Interviewer: What chemical problem does this site on the KaiB domain-containing protein from an Acidobacteriota bacterium pose for a nanobody?

Designer: A strand lies beside a helix, mixing exposed backbone, nonpolar side chains and charges. A binder has to cover the greasy parts without stranding polar groups. All structures and outcomes here come from computed models of the complex, not from measurement.

Interviewer: The target is: MLLRRILRLVHPRPAVGKTRIELVLYVSAASSHTATARRNCEALLARFDQRRVRFEVCDISRHPDRAESDGICFTPVLMKKRPLPRAYVIGDLSNTAALMDLLVSCGVDPLR

The starting nanobody, our first reference, is: DVQLVESGGGLVNPGGSLRLSCAASGRISSDDDFGWFRQAPGKEREFVVAISGEGAIQDAVSLEGRFTISRDNAKNTVYLQINSLRPEDTAVYYCASAERLRMSYYPDEGSYRYWGQGTLVTVSS

Numbering is sequential along each chain, without antibody conventions. What does M103I do in CDR3?

Designer: It is predicted to destabilize the complex severely. The binder's Met103 rests against target Leu102, whereas the mutant has no reliable placement. Isoleucine is also nonpolar, so its shorter, branched shape may be the difficulty.

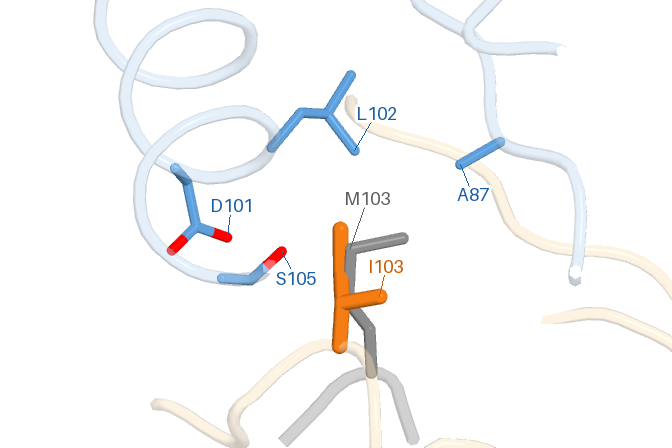
M103I near target Asp101 and Leu102, with the old side chain gray, the new one orange and target residues blue. Each close-up shows one of several predicted models, with close polar atoms joined by dashes; the text follows the consensus of the predictions, so the two can differ.

Interviewer: And Q58N, in CDR2?

Designer: That comes out far behind in the prediction. Binder Gln58 lies against target Pro85, and with asparagine the docking becomes uncertain. The same amide on a shorter arm may fall short.

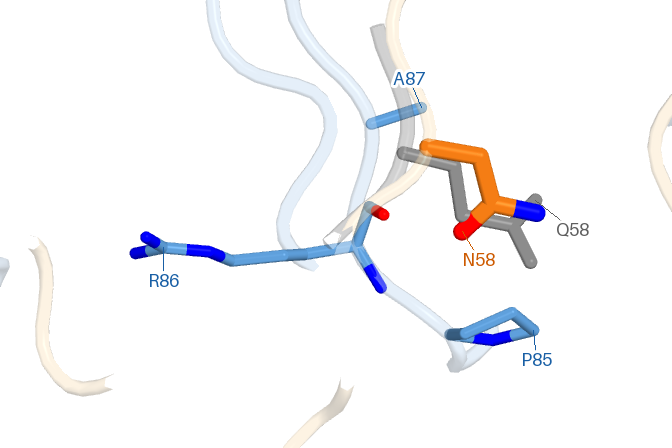
Q58N overlaid on the earlier pose, beside target Pro85 and Arg86.

Interviewer: What about G55Y, in the same loop?

Designer: It is a poorer predicted binder. The nanobody's Gly55 only grazes target Tyr88, Val89 and Ala98, and the mutant finds no dependable orientation. A ring may crowd this turn, or the backbone may need glycine's freedom.

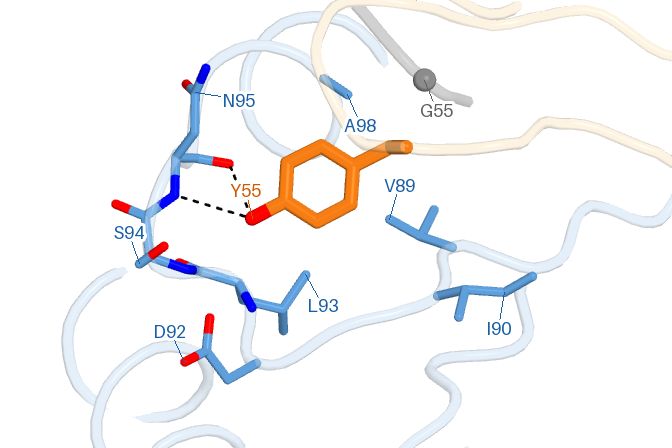
G55Y with target Val89, Asn95 and Ala98.

Interviewer: How does I57K fare?

Designer: It falls far behind in the prediction. Binder Ile57 pairs its backbone with target Tyr88 and leans its side chain on Tyr88 and Ile90. Lysine gives no trustworthy model, plausibly because it brings charge to a nonpolar patch.

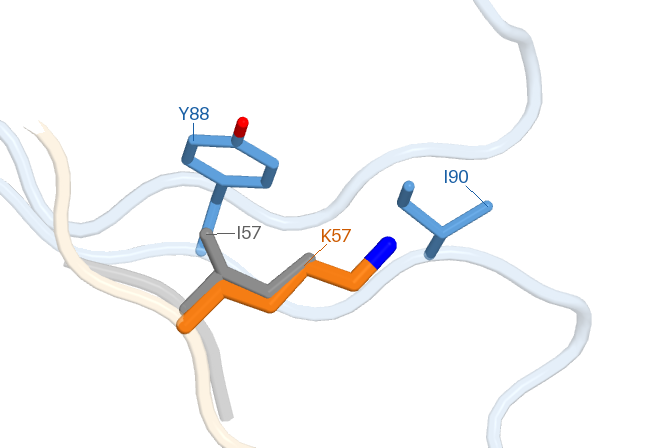
I57K overlaid on the earlier pose, beside target Tyr88 and Ile90.

Interviewer: What happens with D59N?

Designer: The change is predicted to destabilize the complex greatly. Binder Asp59 forms a salt bridge with target Arg86, while the mutant cannot be placed with confidence. Asparagine is nearly the same shape but neutral, which points to the charge.

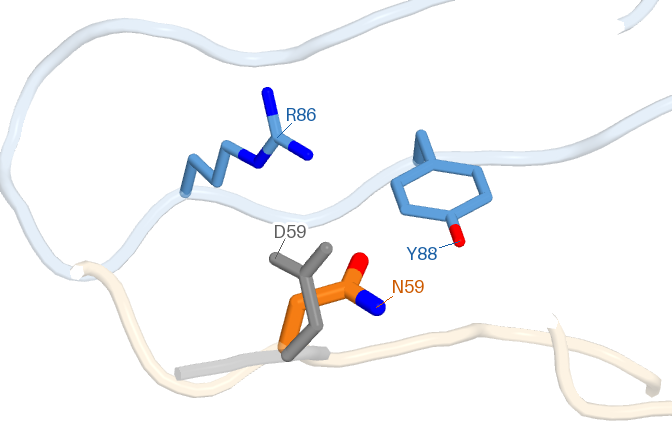
D59N overlaid on the earlier pose, beside target Arg86 and Tyr88.

Interviewer: And E54P, also in CDR2?

Designer: It is predicted to stabilize the complex and becomes the reference. Like the glutamate, binder Pro54 sits against target Ala97 and Ala98, and its backbone now hydrogen bonds to target Asn95. A compact nonpolar ring probably suits those alanines and may steady the turn.

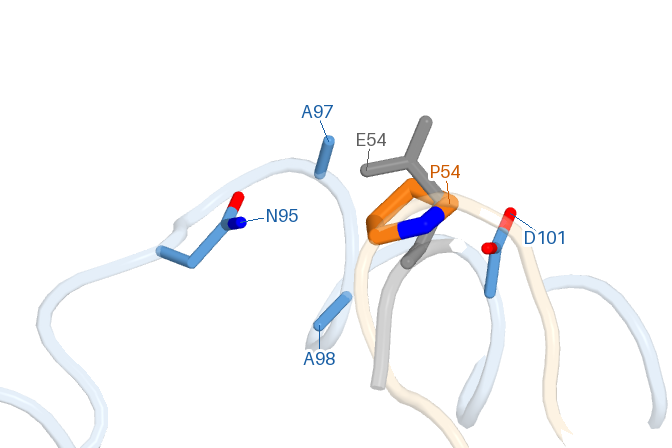
E54P with target Asn95, Ala97 and Ala98.

Interviewer: On that background, what does D59W do?

Designer: It makes a much poorer predicted binder. Tryptophan cannot form the salt bridge to target Arg86, and no convincing arrangement emerges. Aromatic bulk seems no substitute for charge.

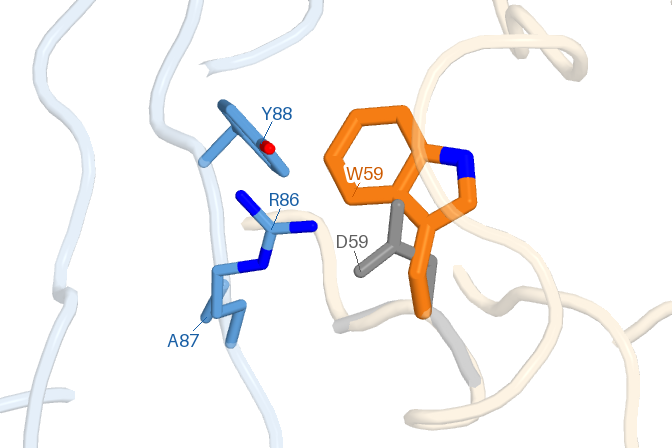
D59W with target Arg86 and Tyr88.

Interviewer: What about P54Y?

Designer: The prediction puts it far behind. Proline's contacts with target Asn95, Ala97 and Ala98 give way to an uncertain fit. Tyrosine may be too large, and it lacks proline's backbone restraint.

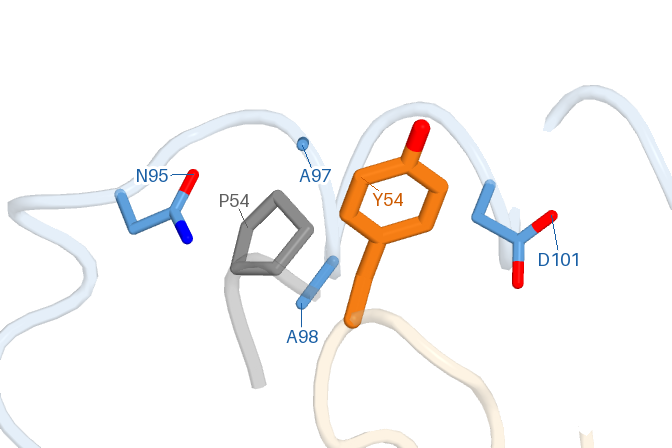
P54Y with target Asn95, Ala97 and Ala98.

Interviewer: In CDR3, how does R102P compare?

Designer: It comes out about level in the prediction, so the reference stays. Neither arginine nor proline at this binder position holds a lasting contact with the target.

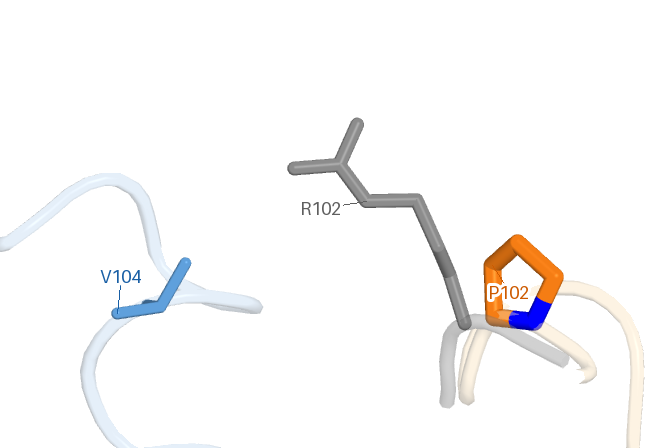
R102P with target Val104.

Interviewer: And I57N, in CDR2?

Designer: This mutant is a far poorer predicted binder. Isoleucine covers target Tyr88 and Ile90, but asparagine leaves the docking unresolved. Like lysine, it could in principle still pair its backbone, so the nonpolar side chain appears to matter.

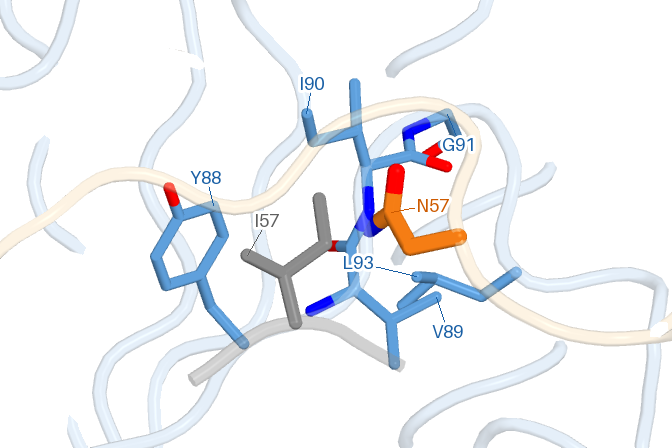
I57N overlaid on the earlier pose, beside target Tyr88 and Ile90.

Interviewer: What does R102I do?

Designer: Predicted binding is essentially unchanged, and the change is not kept. Isoleucine, like arginine, makes no consistent target contact, which may explain this position's tolerance.

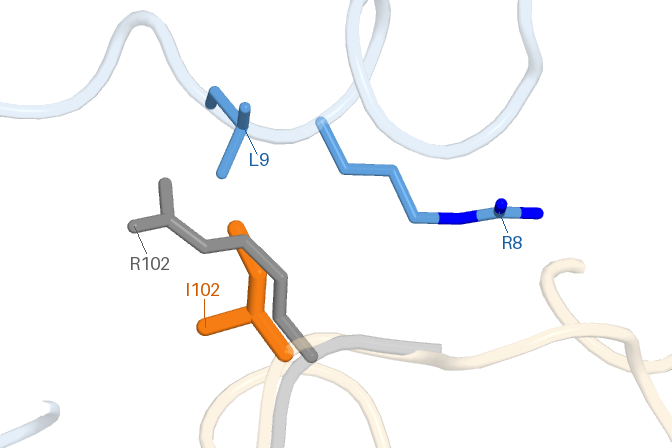
R102I, with the old binder overlaid on the new pose, and target Arg8 and Leu9.

Interviewer: What about D59H?

Designer: It is predicted to destabilize the complex sharply. Histidine can hydrogen bond but offers target Arg86 no negative charge, and the model settles on no clear position.

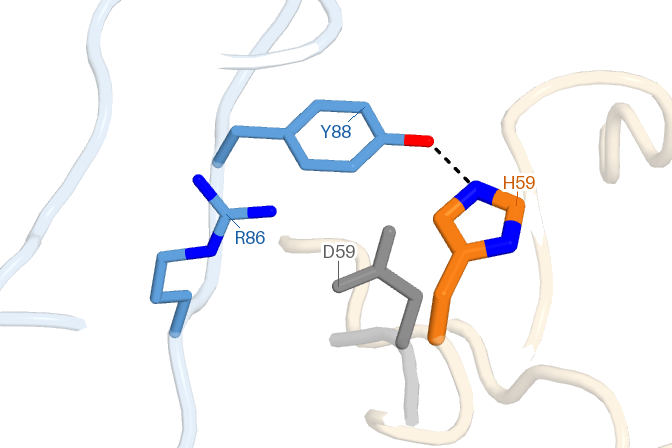
D59H with target Arg86 and Tyr88.

Interviewer: How does M103I fare with binder Pro54 present?

Designer: It comes out behind in the prediction. Here methionine and isoleucine both rest against target Asp101, so the contacts do not explain the loss.

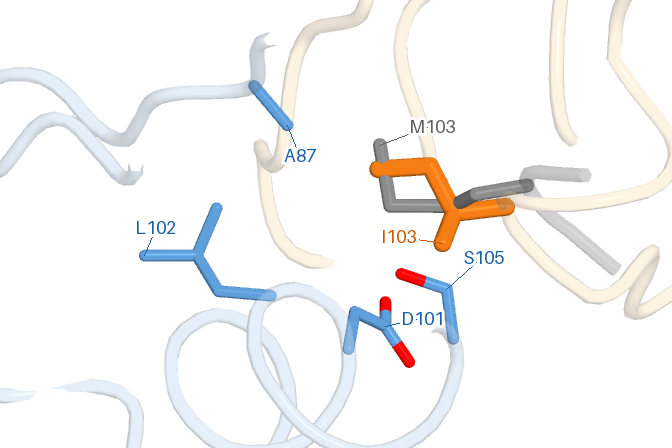
M103I with target Asp101, Leu102 and Ser105.

Interviewer: And S52T, in CDR2?

Designer: That is a poorer predicted binder. Threonine keeps the hydrogen bond that binder Ser52 makes to target Asp101. Its extra methyl may be awkward, though the contacts show no cause.

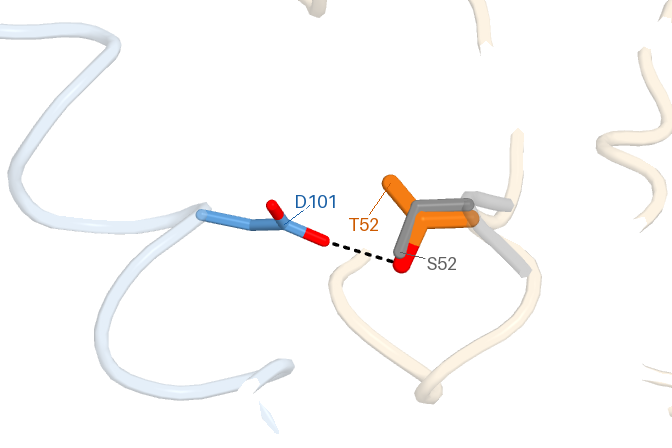
S52T with target Asp101.

Interviewer: What about S52Q?

Designer: It lands far behind in the prediction. Glutamine loses the hydrogen bond and merely brushes target Ala98 and Asp101. Binder Met103 gains contact with target Ala87, but binder Pro54 loses its bond to target Asn95. Together with threonine, this suggests little room beyond serine.

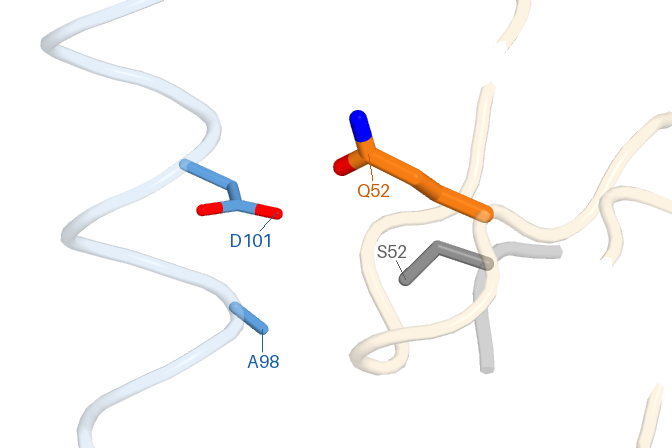
S52Q with target Ala98 and Asp101.

Interviewer: What does A56L do, in that same loop?

Designer: It comes out ahead in the prediction and joins E54P in the reference. Binder Ala56 only skims the target's strand and helix, whereas leucine nestles against target Ala87, Tyr88, Asp101 and Leu102. It probably fills a largely nonpolar gap between them.

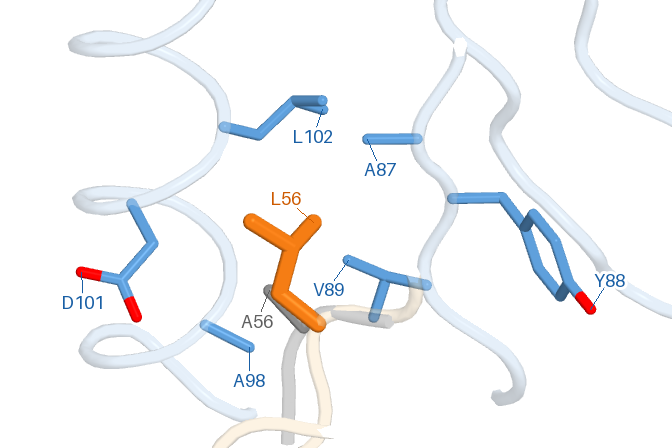
A56L with target Ala87, Tyr88, Asp101 and Leu102.

Interviewer: And D59Y on that design?

Designer: It is a much poorer predicted binder. Tyrosine trades the salt bridge with target Arg86 for contact with target Tyr88, and the nanobody shifts. Binder Leu56 gains target Ala98 and binder Val61 gains target Pro85, but binder Ile57 stops resting on Tyr88. The new contacts apparently cannot replace the ion pair.

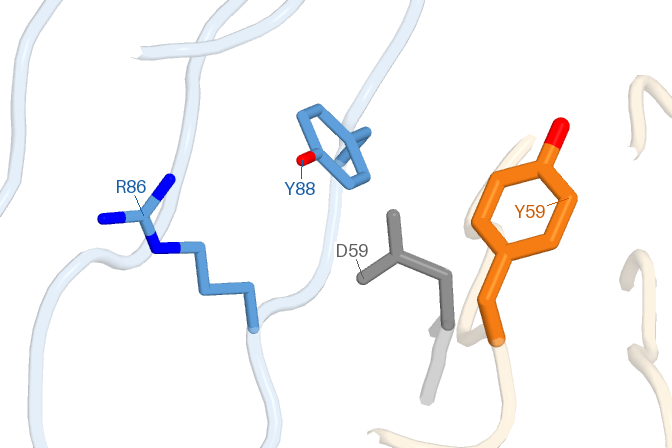
D59Y with target Arg86 and Tyr88.

Interviewer: What about S104D/Y105K, in CDR3?

Designer: The pair is predicted to stabilize the complex greatly and is carried forward. Neither original residue holds a steady target contact. Now binder Asp104 lies against target Val104, while binder Lys105 remains unengaged. Elsewhere, binder Ser52 regains its hydrogen bond to target Asp101, binder Met103 settles against that aspartate, and binder Asp59 pairs its backbone with target Arg86. The loop may seat the whole nanobody better, but neither change can be credited alone.

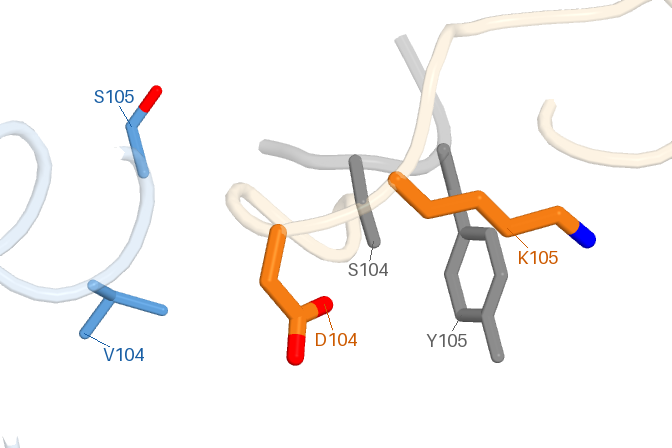
S104D/Y105K, with the old binder overlaid on the new pose, and target Val104 and Ser105.

Interviewer: And M103N?

Designer: It comes out behind in the prediction. Binder Met103 stretches across target Asp101, Val104 and Ser105, whereas asparagine hydrogen bonds to the backbone of Asp101. Binder Asp59 also loses its backbone bond to target Arg86, and binder Tyr106 leaves target Pro85. As with isoleucine, a shorter side chain may cover the helix less well.

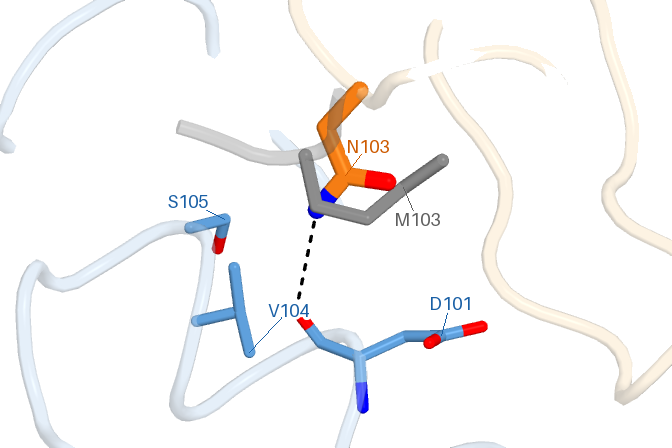
M103N with target Asp101, Val104 and Ser105.

Interviewer: Which design is best overall?

Designer: E54P/A56L/S104D/Y105K is a far better predicted binder than the start, with a confidently modelled interface. Its sequence is: DVQLVESGGGLVNPGGSLRLSCAASGRISSDDDFGWFRQAPGKEREFVVAISGPGLIQDAVSLEGRFTISRDNAKNTVYLQINSLRPEDTAVYYCASAERLRMDKYPDEGSYRYWGQGTLVTVSS

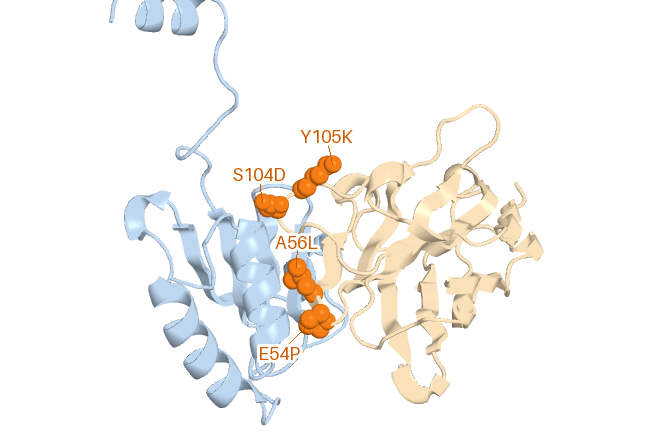
The whole final complex, with the target pale blue, the binder pale orange and side chains that differ from the start as orange spheres.

Interviewer: So what does this target want from a binder?

Designer: The predictions favor a CDR2 that pairs its backbone with the target strand at Arg86 and Tyr88. Along it, they favor binder Asp59 for its charge opposite target Arg86, nonpolar Ile57 over target Tyr88 and Ile90, and Gln58 reaching target Pro85. Toward the helix, they favor a small Ser52 bonding to target Asp101, a compact Pro54 on the target's alanines, glycine at 55, and Leu56 between strand and helix.

In CDR3, they favor a long, flexible Met103 along the helix, with binder Asp104 and Lys105 as a pair, while binder position 102 tolerates both proline and isoleucine. The final model also has binder Arg100 in a salt bridge with target Asp101, and framework Val61 and Thr68 against target Leu84 and Phe74, though no mutant tests these. The predictions argue against removing the binder's negative charge at 59, putting polar residues at 57, shortening 58 or 103, enlarging 52, or placing tyrosine at 54 or 55.